Scientist: A tryptophan sits on a helix of our target, a plasmid-encoded fimbriae regulation protein from Enterobacterales, and an antibody Fv is modelled against it.

The target is: MMLNRKDADYYLGKEIMLARIRRGALIPAKVNEEHFWLLIGISSIHSEKIIQALRDYLVFGVSRKDVCERYEVNNGYFSTSLNRLSRISQAAAQMVVYYS

The starting Fv is: VH: EVQLVQSGAEVKKPGSSVKVSCKASGGLFILYAISWVRQAPGQGLEWMGAIMAIIRYTNYAQKFQGRVTITADESTSTAYMELSSLRSEDTAVYYCARSALGRYGLAYWGQGTLVTVSS VL: NFMLTQPHSVSESPGKTVTISCTRSSGSIRAFRVQWYQQRPGSAPTTVIYEYNKRPSGVPDRFSGSIDSSSNSASLTISGLKTEDEADYYCQSEGRSLFLVIFGGGTKLTVL

Backbone model:
Amino acid sequence: MMLNRKDADYYLGKEIMLARIRRGALIPAKVNEEHFWLLIGISSIHSEKIIQALRDYLVFGVSRKDVCERYEVNNGYFSTSLNRLSRISQAAAQMVVYYS
Amino acid sequence: EVQLVQSGAEVKKPGSSVKVSCKASGGLFILYAISWVRQAPGQGLEWMGAIMAIIRYTNYAQKFQGRVTITADESTSTAYMELSSLRSEDTAVYYCARSALGRYGLAYWGQGTLVTVSS
Amino acid sequence: NFMLTQPHSVSESPGKTVTISCTRSSGSIRAFRVQWYQQRPGSAPTTVIYEYNKRPSGVPDRFSGSIDSSSNSASLTISGLKTEDEADYYCQSEGRSLFLVIFGGGTKLTVL
Repeated sequence: MMLNRKDADYYLGKEIMLARIRRGALIPAKVNEEHFWLLIGISSIHSEKIIQALRDYLVFGVSRKDVCERYEVNNGYFSTSLNRLSRISQAAAQMVVYYS
Repeated sequence: EVQLVQSGAEVKKPGSSVKVSCKASGGLFILYAISWVRQAPGQGLEWMGAIMAIIRYTNYAQKFQGRVTITADESTSTAYMELSSLRSEDTAVYYCARSALGRYGLAYWGQGTLVTVSS
Repeated sequence: NFMLTQPHSVSESPGKTVTISCTRSSGSIRAFRVQWYQQRPGSAPTTVIYEYNKRPSGVPDRFSGSIDSSSNSASLTISGLKTEDEADYYCQSEGRSLFLVIFGGGTKLTVL
């Protein structure tokens, strides 16, 4: 049975996002808070400001602009920290086979 | 499922210290901030500080800086609050409290520990 | 740090509506999430509103929360008041440092 183009595009977009999450991508507003603290716990990120900004962005879906203003975090530093956390998440996703 | 069970009531003399325990169950202990909040008789709620073991982080209210020490023992899932140089105005019920999974707010509270400071 | 100011007491009749205010002294109320707690004598507080206006499971929908940016305040509104709503109510907000929590002074609600 063939889906129309709008339905097919929607389901493809969801499947691509789910595949990225399985590989460890951190989607804003979609990160579970326990998952967030596990990632922070194995990271070397210690700044209270950046941790608060990352949490509001990834867990609660506050915009990048707003978190950087709210916590007085430099935008470049936020990007660097987000990339670092993302690399940790990707590594953690690859470790699953060693614990299951 | 989530339970916070605190140590029993204590009577202390001025100038001494008290250490209250808070044993947590339900969930992975190190993933949650444990806050300490006190309430003097007939008074409001007063936050004292918090600990989150997984990031080895403590934060204290300025009022208690230098007198309060908050620690955690991960092997027993127990948080501790120690308040030193006790005075009569430290007489209060001391609560530990924890956030709900994935949400803000202090959703789970211990039963409270009455600490009485008298000469 | 900041303060949260609440009225000391409010009262209203069963079936009516009451609103309890909570004014933040510095920093925007919009930037730092607000919770509301109910406390009955001899008991630990319980959450009735979190994240400004959300209700935990089991809290009746007659409890609602709101904010007003122009007055830098949050409000707890209880409609259809019942005698069982008689309690102390505390607002709580966050600060910039991790896990920093400040409570308002508390409001005694009397239902007559």

Colleague: That is W37. Every structure and binding effect here is computed, not measured. Numbering is sequential along each chain. Binder residues carry VH or VL, and unlabelled residues are the target's.

Scientist: The first step is VL S97->T, in CDR-L3, where the serine has a backbone hydrogen bond with Q52. I only have budget for mutations that improve binding. Does it qualify?

Colleague: It doesn't; predicted binding is flat. The threonine rests against E48 instead, and VH R103 settles against F60. The starting design remains the parent, the best so far, on which each step builds.

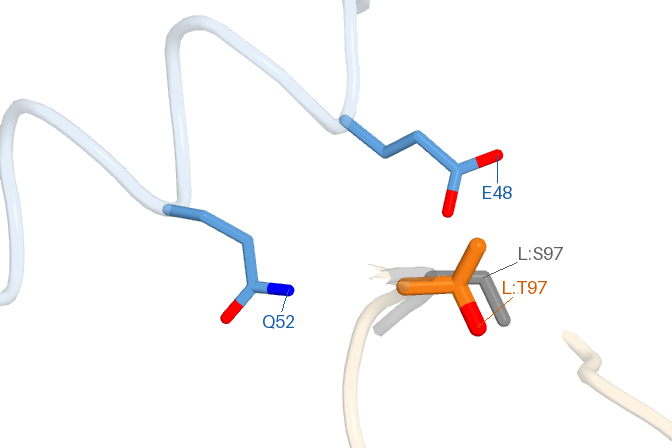
VL S97->T near E48 and Q52, with the old side chain gray, the new one orange and target residues blue. Each close-up shows one of several predicted models, with close polar atoms joined by dashes; the text goes by what most predictions agree on, which may be fewer bonds.

Scientist: VH M52, in CDR-H2, lies against W37. VL L98 nestles among E48, I51 and Q52, with a backbone hydrogen bond to E48. Does VH M52->K + VL L98->P bind more tightly than the parent?

Colleague: No, far less tightly in the prediction. The Fv cannot be placed reliably, so there are no contacts to read. A charge beside W37 may be costly, as may proline's constraint on the loop backbone.

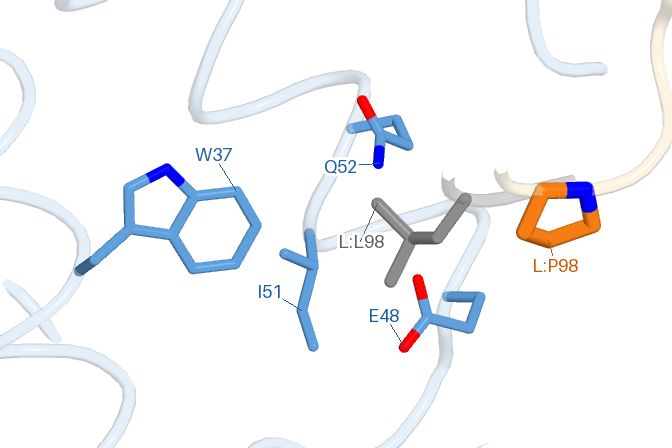
VL L98->P with W37, E48, I51 and Q52.

Scientist: VH R103, in CDR-H3, only grazes F60. Does VH R103->P enhance binding?

Colleague: No, modelled binding is essentially unaltered, and the parent stays. Proline makes no lasting contact, which suggests the arginine contributes little here.

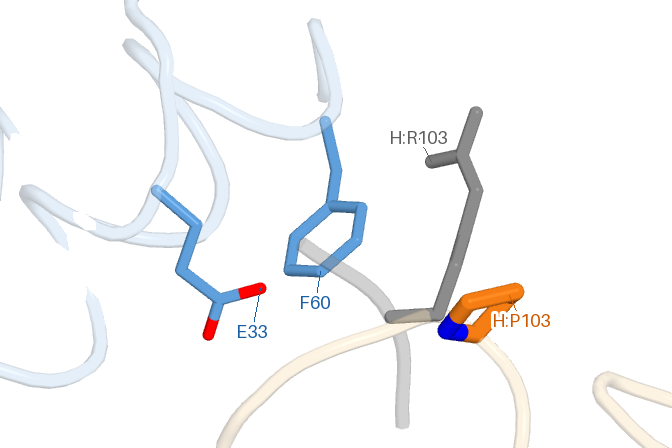
VH R103->P with E33 and F60.

Scientist: Take VH Y32->F + VH Y57->K + VL S97->T. The tyrosines touch and hydrogen-bond to E34 and E48 respectively, and the serine has its Q52 bond. I claim variant and parent bind about equally. True or false?

Colleague: True, as computed, so nothing is kept. VH F32 lets go of E34, VL T97 merely brushes Q52, and CDR-L3 loses packing on I51 and W37. New hydrogen bonds may compensate, from VH K57 to the H46 backbone and from VH N59 to E48.

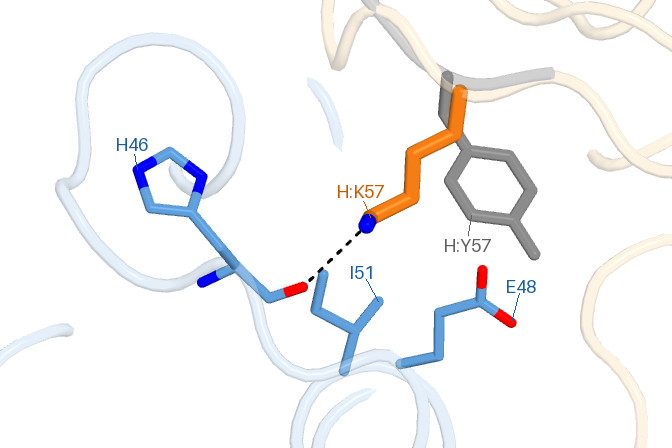
VH Y57->K with H46, E48 and I51.

Scientist: VL L98->Y replaces the leucine lying against E48, I51 and Q52. Does it earn a place in my budget?

Colleague: It doesn't; predicted binding goes down. Tyrosine keeps those contacts, but VL A31 stops packing against R70 and VL S97 loses its Q52 bond. Accommodating the larger ring probably shifts the light-chain loops.

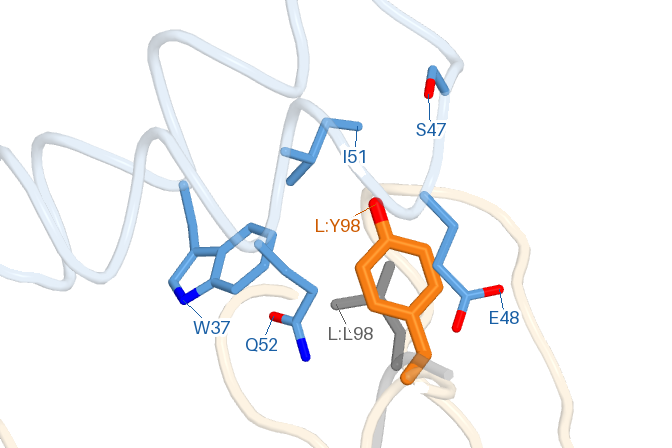
VL L98->Y with W37, S47, E48, I51 and Q52.

Scientist: VH L31->I + VL L98->S changes that same leucine and one in CDR-H1 that covers E34, W37 and L38. Is binding tighter than the parent's?

Colleague: No, it is expected to be about as tight, so the parent stands. VH I31 keeps E34 and W37 but misses L38, while VL S98 has only a backbone bond to Q52. VH L101 gains E33, but other contacts vanish, and the contacts don't explain the tolerance.

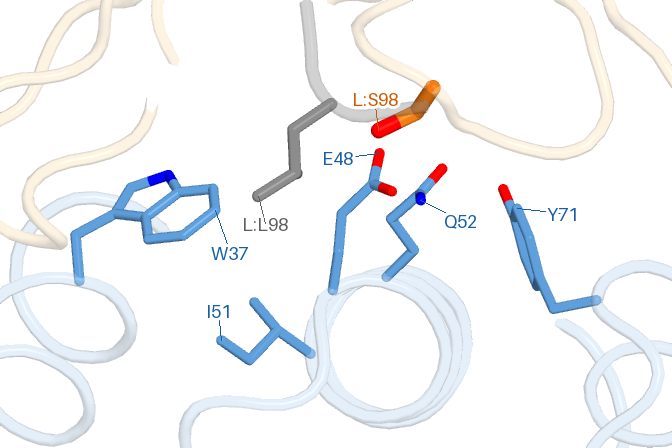
VL L98->S with W37, E48, I51, Q52 and Y71.

Scientist: VH I54 leans on L38 and G41, VH L101 leans on E34, and VL S97 bonds to Q52. Does VH I54->N + VH L101->S + VL S97->T enhance binding?

Colleague: Yes, it enhances predicted binding and becomes the parent. VH N54 hydrogen-bonds to the W37 backbone, VH S101 still touches E34, and VL T97 keeps the Q52 bond. Polar side chains may suit the backbone and the glutamate better than greasy ones. The threonine was neutral alone, but neither VH mutation is isolated.

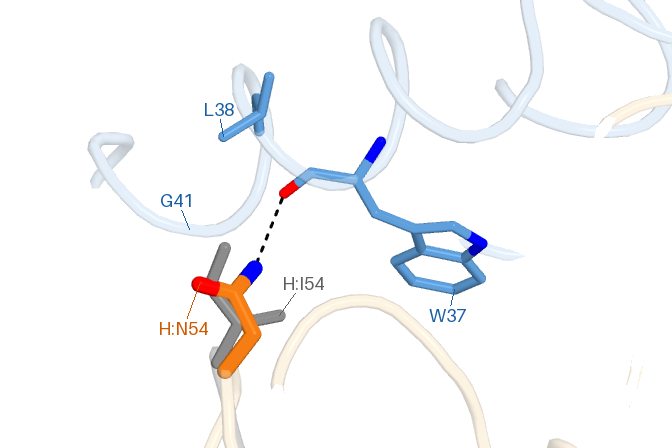
VH I54->N with W37, L38 and G41.

Scientist: VL R96 forms a salt bridge with E72, a hydrogen bond to the R70 backbone, and a backbone bond to Q52. I claim VL R96->L binds about as well as the parent. True or false?

Colleague: False; the variant is predicted to bind better, and it is the new parent. Leucine retains the Q52 bond and lies against Y71. Exposed salt bridges often gain little over contact with water, so covering an aromatic ring may be worth more.

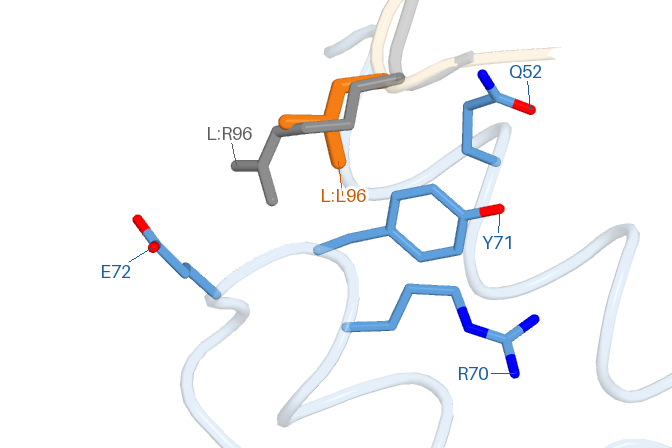
VL R96->L with Q52, R70, Y71 and E72.

Scientist: VH T58, in CDR-H2, has no stable contact with the target. Does VH T58->I qualify as an improvement?

Colleague: It doesn't; computed binding is flat, and the parent is unchanged. Isoleucine doesn't engage the target either, which probably explains it.

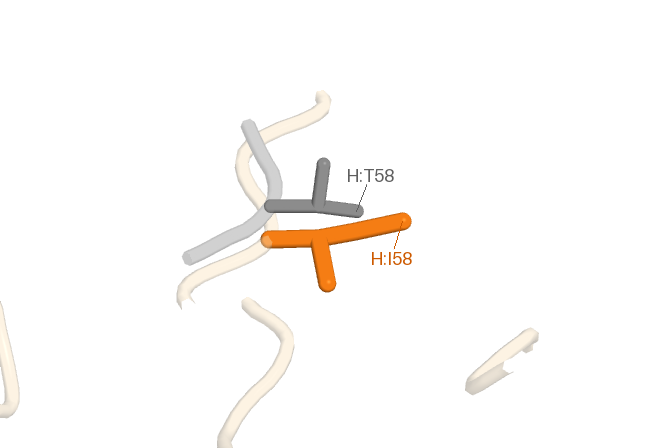
VH T58->I, with no target residue near enough to draw.

Scientist: VL F32, in CDR-L1, rests against R70. Does VL F32->N bind more tightly than the parent?

Colleague: No, less tightly, as modelled. Asparagine loses hold of the target, and VL L96 comes off Y71. The ring likely offers arginine a flat surface while supporting the neighbouring loop.

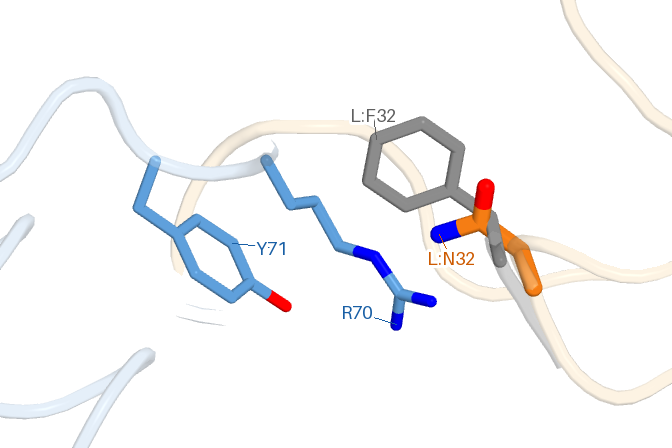
VL F32->N with R70 and Y71.

Scientist: VH M52 touches W37, and VL A31 has both packing and a backbone bond with R70. Does VH M52->Y + VL A31->E enhance binding?

Colleague: No, it greatly reduces predicted binding. VH Y52 still meets W37, and VL E31 trades the backbone bond for a salt bridge with R70. Meanwhile VH L31 loses W37 and VL E51 loses F60. Either larger side chain could be disturbing the fit.

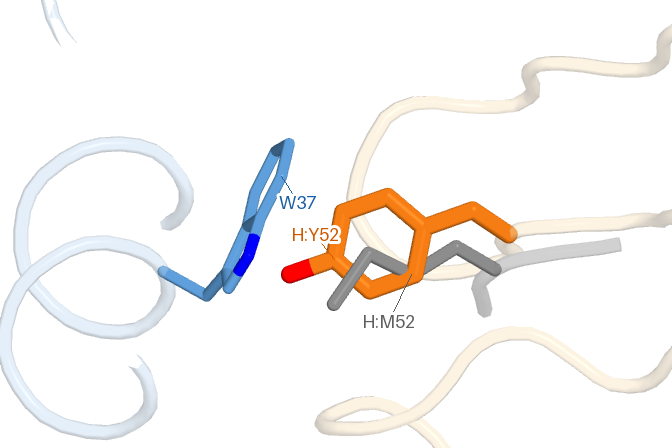
VH M52->Y with W37.

Scientist: VH Y57 touches and hydrogen-bonds to E48, while VH S101 touches E34 and has a backbone bond with it. My claim is that VH Y57->L + VH S101->L matches the parent. True?

Colleague: False; it is computed to bind worse. The leucines pack, VH L57 on E48 and VH L101 on E33 and E34, but both hydrogen bonds go, and VL L98 leaves I51. A new bond from VH N59 to E48 apparently doesn't make up for that.

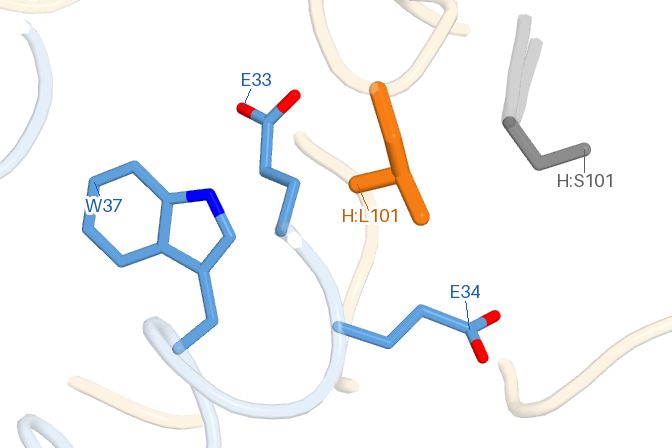
VH S101->L with E33, E34 and W37, the old binder laid onto the new pose.

Scientist: VL F32->Y adds a hydroxyl to the ring lying on R70. Is that worth my budget?

Colleague: It isn't; expected binding goes down. Tyrosine hardly reaches R70. Together with the asparagine result, this suggests that the position prefers a wholly nonpolar ring.

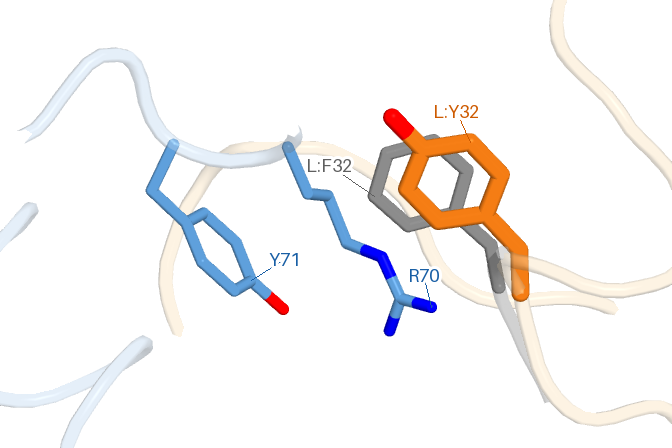
VL F32->Y with R70 and Y71.

Scientist: VH N54 hydrogen-bonds to the W37 backbone. Does VH N54->Y bind more tightly than the parent?

Colleague: No, about as tightly by prediction, so asparagine stays. Tyrosine spreads over W37, L38 and G41 and bonds to the L38 backbone, while VH L31 loses W37. Both side chains can donate a hydrogen bond to this helix, which may be why they are interchangeable.

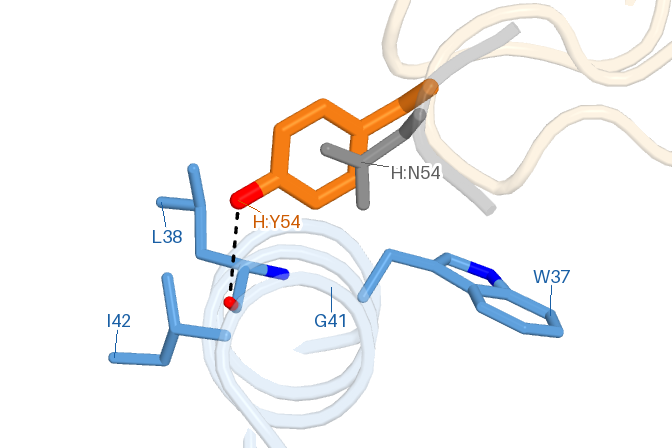
VH N54->Y with W37, L38, G41 and I42.

Scientist: Neither VH T58 nor VH Y104, in CDR-H3, holds a steady contact. Does VH T58->I + VH Y104->G enhance binding?

Colleague: Yes, modelled binding improves, and both mutations enter the parent. VH I58 stays off the target and VH G104 just skims F60. However, VH G102 gains a backbone bond to E33 and VH L31 packs against E34, while VH R103 releases V59 and F60. The isoleucine alone was neutral on this same parent, which points to the glycine, perhaps because it lets the loop resettle.

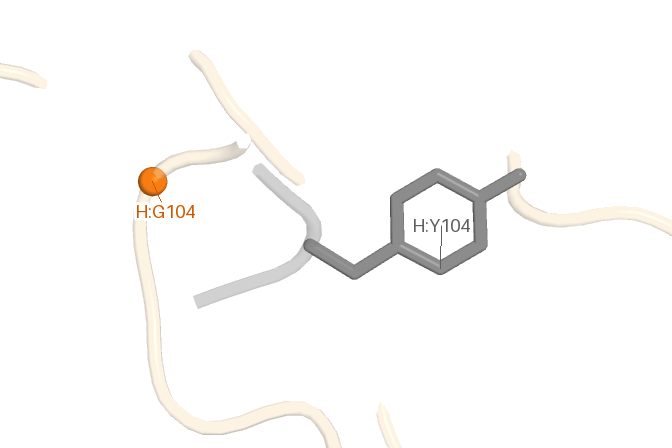
VH Y104->G, the old binder laid onto the new pose, with no target residue near enough to draw.

Scientist: VL R33 forms a salt bridge with D56 and touches F60, close to the like charges of R55 and R70. VL E51, in CDR-L2, also touches F60. I claim VL R33->L + VL E51->V and the parent bind about equally. True or false?

Colleague: False; the variant is predicted to bind worse. Neither new residue engages the target. VH R103 takes over D56 and F60, but seems an inadequate substitute for the original pair.

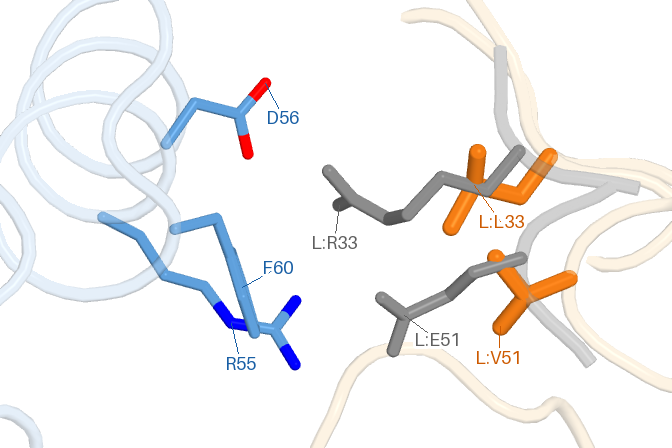
VL R33->L + VL E51->V with R55, D56 and F60.

Scientist: VH Y32 bonds to E34, VL R33 holds D56 and F60, and VL L96 meets Q52 and Y71. Does VH Y32->D + VL R33->F + VL L96->Y qualify for my budget?

Colleague: It doesn't; predicted binding falls steeply. VH D32 and VL F33 lose contact, VL Y96 keeps only the Q52 backbone bond, and CDR-L1 loosens its hold on R70. Repulsion between the aspartate and E34 may contribute, but the mutations' effects can't be separated.

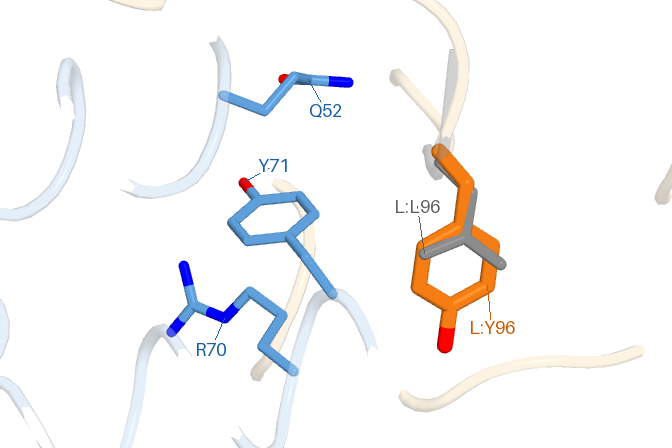
VL L96->Y with Q52, R70 and Y71.

Scientist: Which design comes out best overall?

Colleague: The one carrying VH I54->N + VH T58->I + VH L101->S + VH Y104->G + VL R96->L + VL S97->T. It is predicted to bind far better than the start, with a confidently modelled interface.

Its sequence is: VH: EVQLVQSGAEVKKPGSSVKVSCKASGGLFILYAISWVRQAPGQGLEWMGAIMANIRYINYAQKFQGRVTITADESTSTAYMELSSLRSEDTAVYYCARSASGRGGLAYWGQGTLVTVSS VL: NFMLTQPHSVSESPGKTVTISCTRSSGSIRAFRVQWYQQRPGSAPTTVIYEYNKRPSGVPDRFSGSIDSSSNSASLTISGLKTEDEADYYCQSEGLTLFLVIFGGGTKLTVL

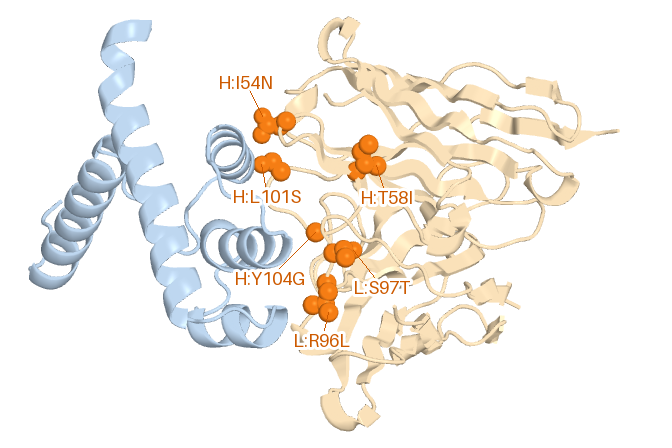
The whole final complex, with the target pale blue, the binder pale orange and side chains that differ from the start as orange spheres.

Scientist: So what does this target want from a binder?

Colleague: The predictions favor a nonpolar surround for W37, supplied by VH L31, VH M52, VH I55 and VL F99. Around it they favor hydrogen-bond donors: VH Y32 for E34, VH Y57 for E48, and asparagine or tyrosine at VH 54 for the helix backbone. Small residues at VH 101 and VH 104 appear to suit CDR-H3, though each arrives with other mutations.

On the light chain, they favor leucine at VL 96 against Y71, VL A31 and VL F32 against R70, VL R33 and VL E51 over the D56 and F60 patch, and CDR-L3 backbone bonds to E48 and Q52.

They argue against asparagine or tyrosine at VL 32 and tyrosine at VL 98. From combined mutations only, they also warn against proline at VL 98, lysine or tyrosine at VH 52, acidic residues at VH 32 or VL 31, and hydrophobic replacements for VL R33.